Designing a Minibinder for a Nonpolar, Helix-Lined Site

A binder for this site has to cover a broad nonpolar surface while coping with the charged and hydroxyl-bearing residues around it. Buried leucine, valine, phenylalanine and tryptophan reward nonpolar partners. Nearby lysines and arginines disfavor added positive charge, and serines and threonines can hydrogen-bond. The target was the GST C-terminal domain-containing protein from Panagrolaimus davidi, and the binder was a 67-residue minibinder built from short helices joined by loops. The structures and binding outcomes described here were all computed; none was measured in a laboratory.

Target sequence: MKILKEDWEKDVVYLYQFKRNPYVPNLSPFCMKIELFLRANNIPHQVIENNKARSTKGLLPFIELNGKQIADSEFIVYELSKIFNIQNNISSEKSGSLRALTRVFDVEVSTLLSYYKVKSAVFVRGSLPGVGIPKFSLPITVPLAQWFVKRGIKKSGYNHSDSEMKEILVRDLKAASDILGLNKFFGGEKMAIADCAVFGQLASVYFIPWETEAHEILRSDFPNLIKYIENIAAIYFSDFPCGQNRKPM
Starting binder sequence: MFLSAAELARSLFEFFSAVNPVPFGGGGDVAKFFEALDKKDDEALLDRMEKFLGGDTRKFFEFILRR

In silico complex, binder last:
């Protein structure tokens, strides 16, 4: 496997991700998950924006560290925890519960939120120019993109009605809302991996003004989750005011 | 400006990857998808799209790629 950053510095993480979105650090929830993990744990890093860079697993994000590539956000956070000795003082039971929550968000909530993003022509219309689709083609390319992504979601096994999709999403968000309760983070006083996963997913909806049905659900039913992601954004992304239109760099 | 079918497929898959990446089990196949795009190998691209989207979509994408 050939690394991309040949002039790497020891113990500096090189995070490869999609280009910055105008409203959030990245359209991809998983890119935000990894960037938040790096920031919250004060891990030295550089962000490399490259829509065309791909790991051996074919996806973004991936990292390079000390001449080695680590792909997939699931493996990235655990390998970084080992290398940089990142620990939380939480019980085995709490750690197990937060692991389960992380997987619910990484897999199920991710899929359900993607469904509502794609169902929203406004969201798709806002997003497609960022991947090089000319604006004049949007009346054709928006419906085509919606079909393309909906087909992929159905292929992955999520073959539920619209109302069933909403029921599942509400139940999953309710679970996260109840688990968070009055706590600052899911990890307590210090962020855990679950916080990075939950933030990435919710921020990729809430702070983006291209409205979806998921926006309505969050505003109507989950004000504590909103306050939670607003707090994380203010603390860890103070250099990137989420929700404000930032001109492309 | 018009996009070629391959450029359109790349852009749509980049959108898909950003919004709904294949989180598990699909990474190596996704890498082969981008390799096929980079090499402009239409048959390899069709194989990857069929695996990703289902066999009933192959003829649609053959038409799009002019096959």
């Amino acid at each position: 496997m050939k690394i991309l950053k040949e002039d790497w510095e020891k113990d500096v993480v090189y995070l490869y991700q999609f280009k910055r979105n105008p409203y959030v650090p990245n359209l991809s929830p998983f890119c935000m998950k990894i960037e938040l993990f790096l920031r919250a744990n004060n891990i030295p890093h550089q962000v490399i924006e490259n829509n065309k860079a791909r790991s051996t697993k074919g996806l973004l994000p991936f990292i390079e560290l000390n001449g080695k590539q680590i792909a997939d956000s699931e493996f990235i956070v655990y390998e970084l925890s080992k290398i940089f000795n990142i620990q939380n003082n939480i019980s085995s039971e709490k750690s197990g519960s937060l692991r389960a929550l992380t997987r619910v968000f990484d897999v199920e909530v991710s899929t359900l939120l993607s469904y509502y993003k794609v169902k929203s022509a406004v969201f798709v219309r806002g997003s497609l120019p960022g991947v090089g689709i000319p604006k004049f083609s949007l009346p054709i390319t928006v419906p085509l993109a919606q079909w393309f992504v909906k087909r992929g979601i159905k292929k992955s096994g999520y073959n539920h009605s619209d109302s069933e999709m909403k029921e599942i999403l509400v139940r999953d968000l309710k679970a996260a809302s109840d688990i968070l309760g009055l706590n600052k983070f899911f990890g307590g006083e210090k962020m855990a991996i679950a916080d990075c996963a939950v933030f990435g997913q919710l921020a990729s909806v809430y702070f983006i003004p291209w409205e979806t049905e998921a926006h309505e659900i969050l505003r109507s039913d989950f004000p504590n989750l909103i306050k939670y992601i607003e707090n994380i954004a203010a603390i860890y992304f103070s250099d990137f005011p989420c929700g404000q239109n930032r001109k492309p760099m | 400006m018009f996009l070629s079918a391959a450029e359109l497929a790349r852009s749509l898959f980049e959108f898909f990857s950003a919004v709904n990446p294949v989180p598990f089990g699909g990474g190596g196949d996704v890498a082969k998808f981008f390799e096929a795009l980079d090499k402009k190998d239409d048959e390899a691209l069709l194989d990857r799209m069929e695996k990703f989207l289902g066999g009933d979509t192959r003829k649609f994408f053959e038409f799009i790629l002019r096959r």

On the target, Val131, Leu144, Ala145 and Phe148 belong to the nonpolar surface, Arg54, Lys117 and Arg151 carry positive charge, and Ser110, Thr111 and Ser114 bear hydroxyl groups. The starting design had no confidently modelled position on the target, so its contacts cannot be described. Each variant below was compared with the current lead, and its changes were kept only if it replaced that lead.

1. The first variant combined L12V, S17N and A18L in the binder's helix 1 with V30I in helix 2. Predicted binding was unchanged, so the starting design remained the current lead. Neither version had a reliable modelled pose, leaving no contacts to compare. Three changes swapped one nonpolar side chain for another and S17N kept a polar one, which may be why little shifted.

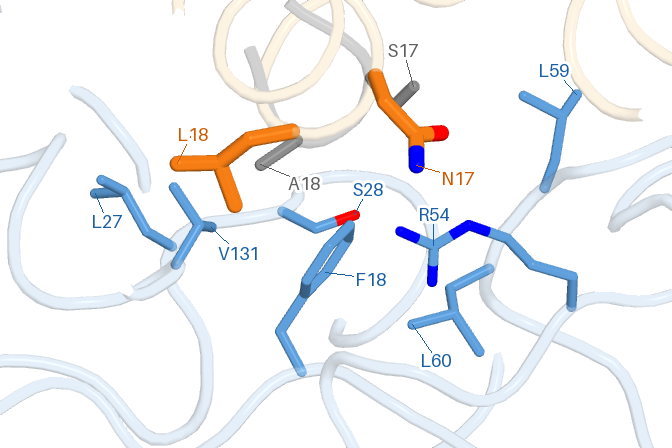
Close-up of A18L and S17N near target Phe18, Leu27, Leu59 and Val131, with the old side chains gray, the new ones orange and the target's residues blue. In every panel, a dashed line is a polar contact in that particular model; the discussion ignores those that don't recur across predictions.

2. Next came L3A, N20Q and P21K in binder loops, together with E14M in helix 1. Predicted binding was again unchanged, and the lead stayed as it was. The set removed a negative charge at position 14 and added a positive one at position 21, yet without a dependable pose the contacts cannot say whether these effects cancelled or simply did not matter.

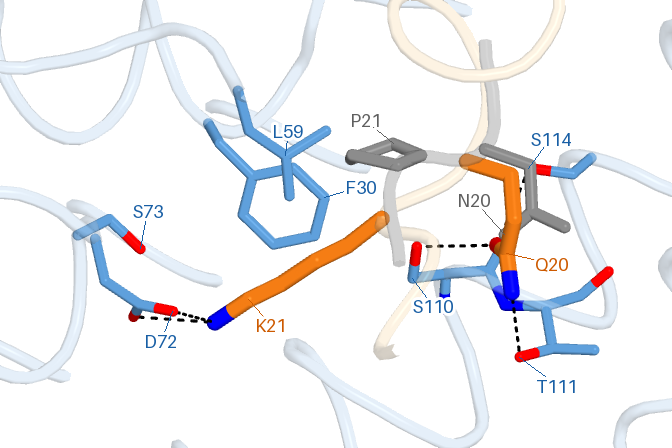
Close-up of N20Q and P21K near target Phe30, Ser110, Thr111 and Ser114.

3. This variant carried F24M, in a loop, and F61V, in helix 4. It was expected to be a weaker binder than the current lead, and neither change was kept. No contacts were resolved before or after. Both changes removed an aromatic ring, a plausible loss against a surface rich in nonpolar side chains, though the pair cannot be separated.

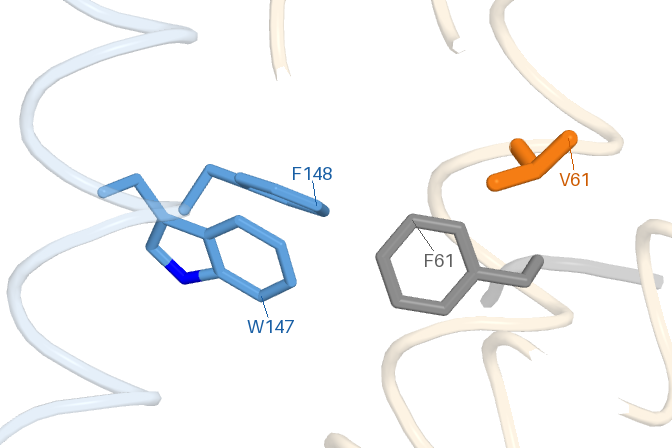
Close-up of F61V near target Trp147 and Phe148.

4. L12I and F15M in helix 1 were joined by F61S in helix 4. Predicted binding was reduced, so the lead was retained. Again there was no trustworthy pose. Two aromatic rings were lost at once, and serine is both small and polar, so weaker nonpolar packing is a reasonable inference, but no single change can be blamed.

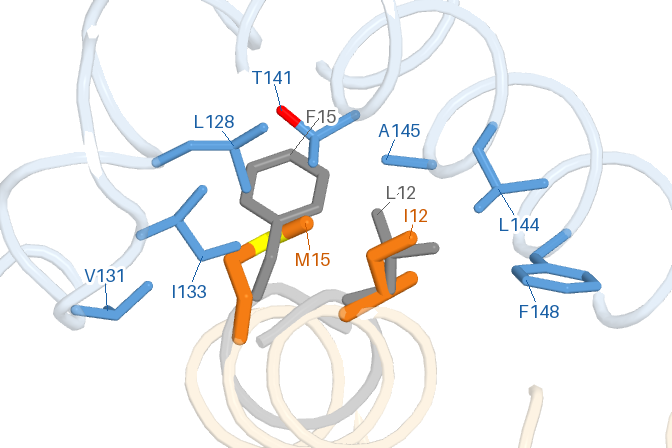
Close-up of F15M and L12I near target Leu128, Val131, Leu144 and Phe148.

5. Two helix 1 changes, F15L and A18G, were made together. The variant was predicted to bind more weakly, and the lead did not change. With no contacts to consult, the explanation stays general: leucine lacks phenylalanine's ring, and glycine tends to loosen a helix. Either could have contributed.

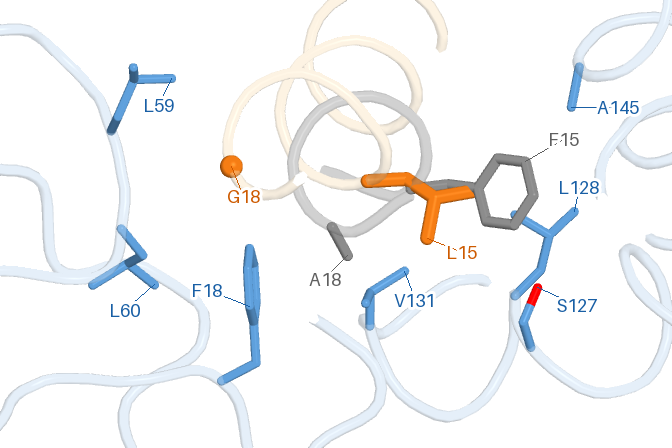
Close-up of F15L and A18G near target Phe18, Leu59, Leu128 and Val131.

6. Here S11P and F16N altered helix 1, while G54V altered the loop before helix 4. Predicted binding was weaker, and the starting design was still the lead. No pose was resolved for either version. Proline is poorly tolerated inside helices, so S11P may have disturbed helix 1, although F16N also replaced an aromatic side chain with a polar one.

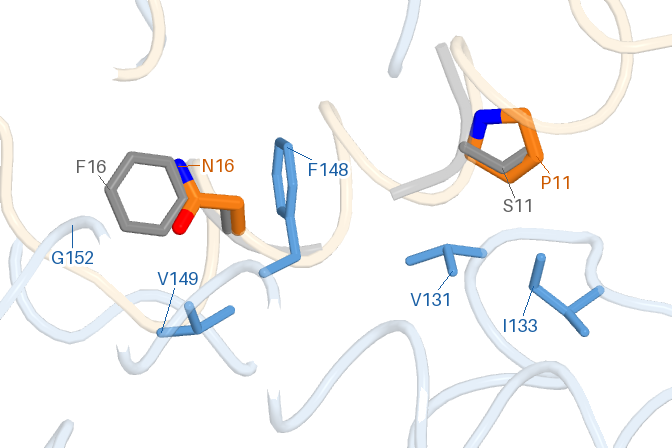
Close-up of F16N and S11P near target Val131, Ile133, Phe148 and Val149.

7. L8F in helix 1 was paired with V22A in a loop. Predicted binding was unchanged, and the changes were not carried forward. This time contacts were modelled: the binder's Phe8 lay against target Ile133, Thr141 and Leu144, while Ala22 only grazed Thr111. A nonpolar ring seems a fair match for Ile133 and Leu144, but the contacts do not explain why no gain followed.

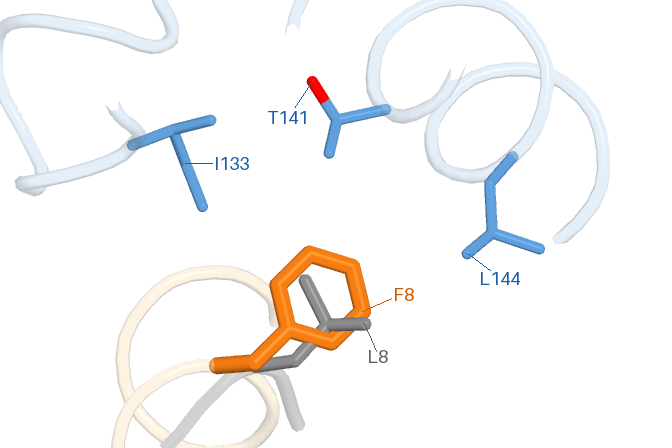
Close-up of L8F near target Ile133, Thr141 and Leu144.

8. F15D in helix 1 was combined with F24M in a loop. The result was a weaker predicted binder, so the lead stood. No contacts could be assigned with confidence. Aspartate put a negative charge where a nonpolar ring had been, a change likely to suit a nonpolar surface badly, but F24M came with it.

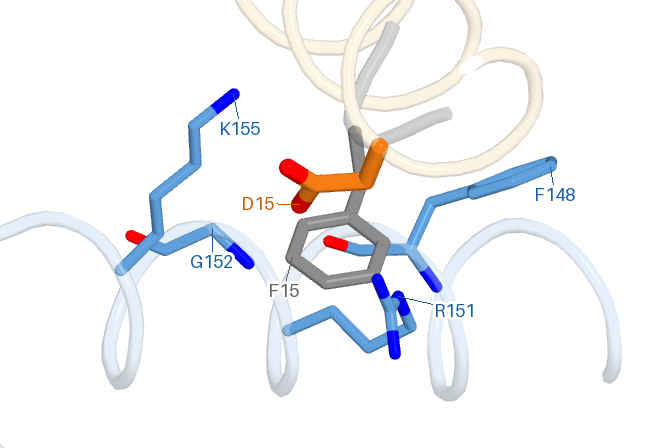
Close-up of F15D near target Phe148, Arg151, Gly152 and Lys155, with the old binder laid onto the new pose.

9. A18Q in helix 1 and T57A in helix 4 made up this variant. Predicted binding was improved, and it became the current lead. The binder's Gln18 now rested on target Phe18 and Leu27, and Ala57 sat against Trp147; the previous lead offered no reliable contacts for comparison. Glutamine's longer side chain may have helped it reach its neighbors, but the two changes were not tested apart.

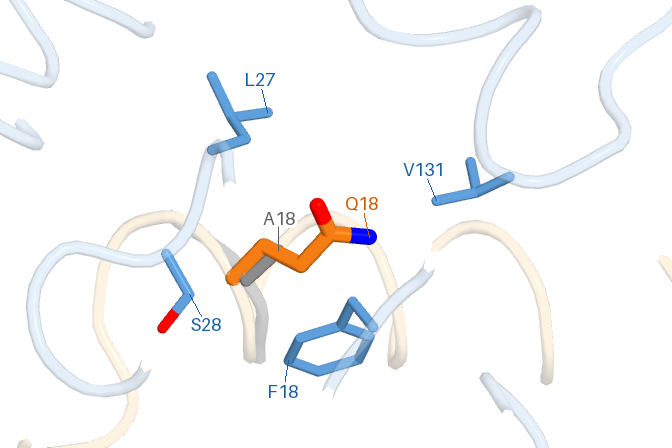
Close-up of A18Q near target Phe18, Leu27, Ser28 and Val131.

10. S11L and S17D in helix 1 accompanied F61M in helix 4. The variant was expected to be a weaker binder, and the lead was kept. In that lead, Ser11's side chain hydrogen-bonded to the backbone of target Val131 and touched Ile133, Ser17 lightly met Phe18 and Leu59, and Phe61 stacked its bulk on Phe148. None of this survived in a dependable pose. Loss of the ring at position 61 may have contributed.

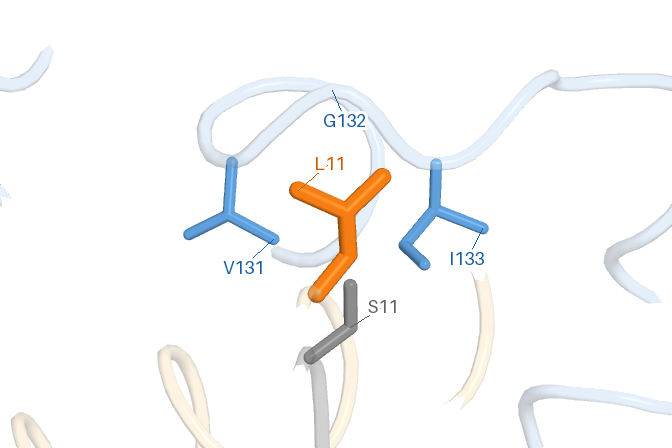
Close-up of S11L near target Val131, Gly132 and Ile133.

11. This variant held L8S in helix 1, L53M in helix 3 and R66K in helix 4. Predicted binding was reduced, leaving the lead in place. Leu8 had touched target Leu144, and Leu53 had covered Phe148 and Arg151 while its backbone hydrogen-bonded to Arg151; no reliable pose remained. Arg66 had no lasting contact, and lysine preserved its charge, so R66K seems the least likely cause. The contacts do not decide between the other two.

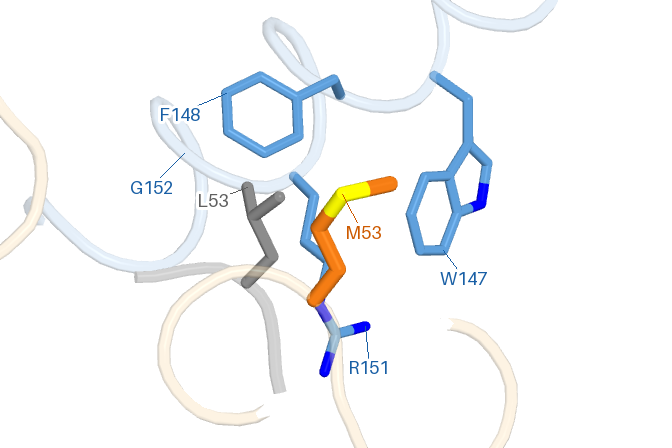
Close-up of L53M near target Trp147, Phe148, Arg151 and Gly152.

12. L3N in a loop, L8A in helix 1 and L53Y in helix 3 were changed together. Predicted binding was unchanged, and the lead was not replaced. Contacts from position 3 to target Pro134 and from position 8 to Leu144 disappeared. Tyr53 kept Phe148, perhaps because its ring still offered a nonpolar face, but lost both its contacts with Arg151. Elsewhere, Val19's backbone gained a hydrogen bond to Ser114, while Leu12 lost Leu144 and Phe15 lost Val149.

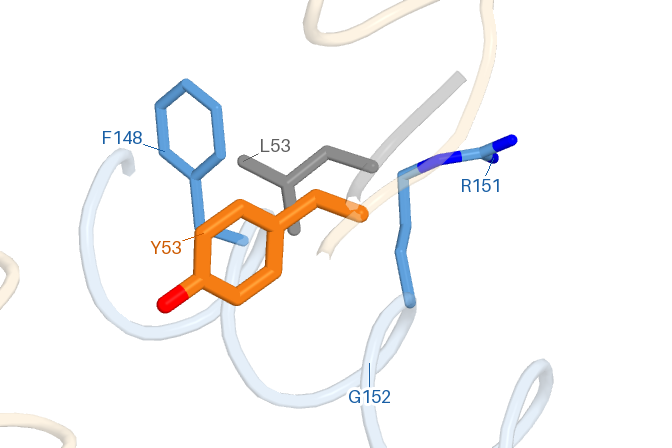
Close-up of L53Y near target Phe148, Arg151 and Gly152.

13. S11L and E14T in helix 1 were combined with F33I in helix 2. Predicted binding was much stronger, and this variant became the current lead. Leu11 kept the contact with target Ile133 but gave up Ser11's hydrogen bond to the Val131 backbone. Position 14 stayed against Val131 and exchanged Asn51 for Phe18, where uncharged threonine may suit the nonpolar neighbors better than glutamate. Position 33 had no steady contact either way. Asn20 also gained hydrogen bonds to Ser110 and Thr111. S11L had earlier appeared in a weaker variant, so its own effect remains uncertain.

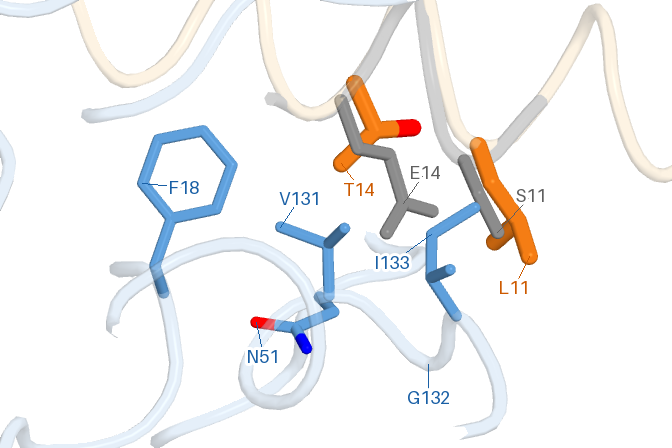
Close-up of E14T and S11L near target Phe18, Asn51, Val131 and Ile133.

14. L8M, R10H and L12E fell in helix 1, with P23G in a loop. Predicted binding was much weaker, and the lead held. In the lead, Leu8 touched target Leu144, Arg10 sat near the like-charged Arg54, Leu12 packed among Leu144, Ala145 and Phe148, and Pro23 met Gly152 and Ser156. The variant had no confident pose. Placing glutamate's charge among Leu12's nonpolar partners is a likely contributor, though not an isolated one.

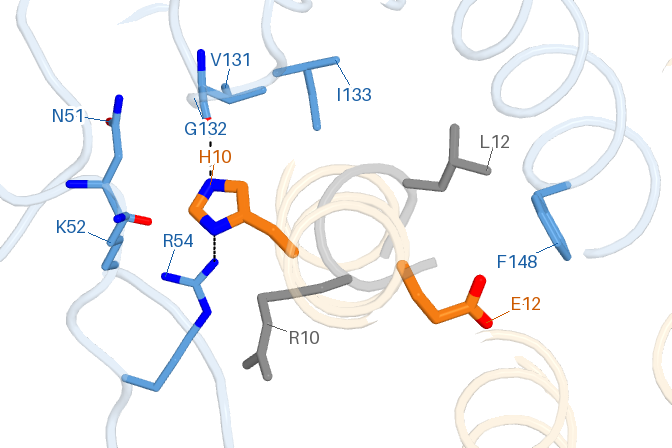
Close-up of R10H and L12E near target Asn51, Arg54, Val131 and Phe148.

15. The changes were L3M and F24M in loops, F15E in helix 1 and F34I in helix 2. This variant was expected to be a far weaker binder, so nothing was carried forward. Phe15 had been surrounded by target Val118, Val124, Leu128, Val131, Ala145 and Val149; Leu3 had met Pro134, Phe34 had covered Arg54, and Phe24 had scarcely reached Leu59. No reliable contacts remained. A charged glutamate was probably a poor fit for position 15's nonpolar surroundings.

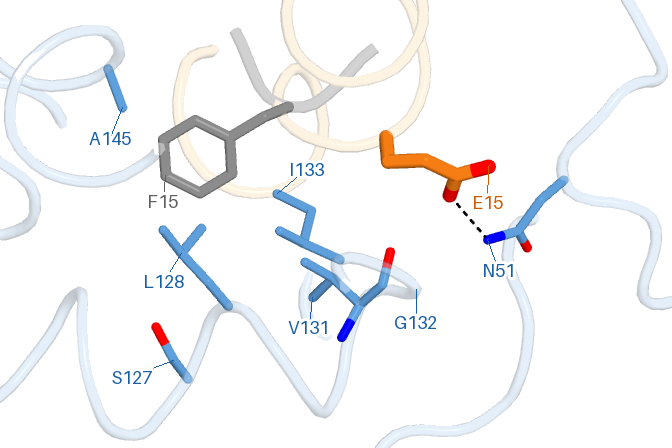
Close-up of F15E near target Leu128, Val131, Ile133 and Ala145.

16. L8T, F15Y and V19L in helix 1 were joined by V30L in helix 2. Predicted binding was stronger, and the variant became the current lead. Tyr15 kept most of Phe15's nonpolar contacts, lost Val118, and gained both packing and a hydrogen bond with target Ser127. Thr8 only brushed Leu144, Leu19 spread light contacts from Pro29 to Phe123, and Leu30 kept Gly58 but not Leu59. Tyrosine's combination of ring and hydroxyl may have helped, but four changes arrived together.

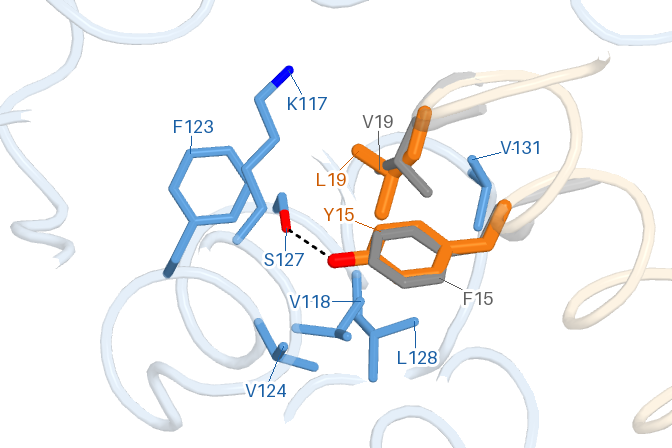
Close-up of F15Y and V19L near target Lys117, Val124, Ser127 and Val131.

17. Y15F in helix 1 was paired with G27P in a loop. Predicted binding was much weaker, and the lead was unchanged. Phe15 lost the hydrogen bond to target Ser127 and its contacts with Val124 and Val149. Pro27 gained Lys57 and Leu59, yet Leu12 lost Ala145 and Phe148, and Phe13 lost Phe148. Because Phe15 had served in earlier leads, the missing hydroxyl may not be the whole story; proline's rigidity could also have played a part.

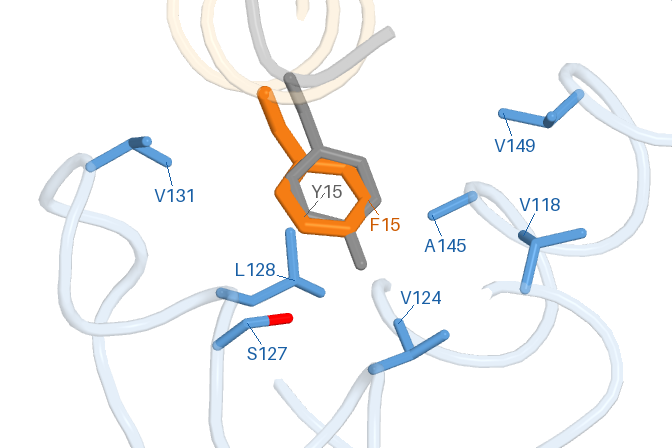
Close-up of Y15F near target Val124, Ser127, Leu128 and Val131.

The best design overall was the sixteenth variant, predicted to bind much more strongly than the starting design. It carried L8T, S11L, E14T, F15Y, A18Q, V19L, V30L, F33I and T57A.

Final binder sequence: MFLSAAETARLLFTYFSQLNPVPFGGGGDLAKIFEALDKKDDEALLDRMEKFLGGDARKFFEFILRR

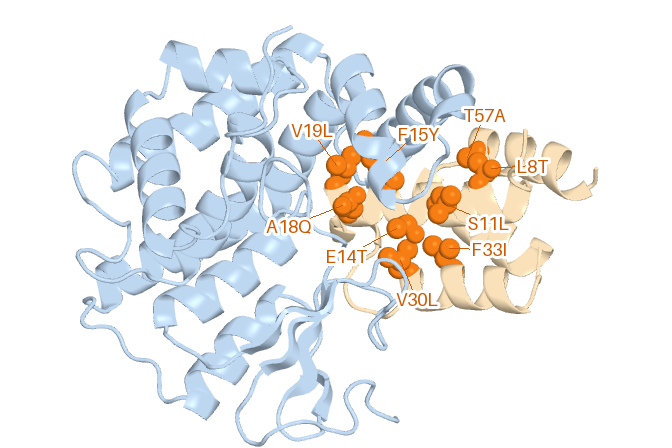
The whole final complex, with the target in pale blue, the binder in pale orange and the side chains that differ from the start shown as orange spheres.

What this target wants, according to the predictions, is a nonpolar helix 1 with a few well-placed polar groups. Position 15 is central. It favors an aromatic side chain, with tyrosine in the best design and phenylalanine in earlier leads, while methionine, leucine, aspartate and glutamate appeared only in weaker variants. Position 12 favors leucine against target Leu144, Ala145 and Phe148; valine made no difference in the one variant that carried it, and a charge there looks risky. Phenylalanine is favored at positions 16 and 61, both of which meet Phe148. Every replacement tried at 61 accompanied weaker predicted binding, though never alone.

Around this core, the predictions favor glutamine at position 18 near target Phe18, threonine at 14 near Phe18 and Val131, and alanine at 57 against Trp147. Asn20 supplies hydrogen bonds to Ser110, Thr111 and Ser114. Leu53 covers Phe148 and Arg151, although tyrosine was tolerated there. Leucine at 11 belongs to the best design but has a mixed history. Positions 3 and 8 appear more forgiving, since losing their contacts did not always cost predicted binding.

The main things to avoid are charges facing the nonpolar surface and, more tentatively, proline at positions 11 and 27. Added positive charge near Arg54 also deserves caution on general grounds, though no variant tested it cleanly. Since every variant combined several changes, these preferences are best treated as hypotheses to test one change at a time.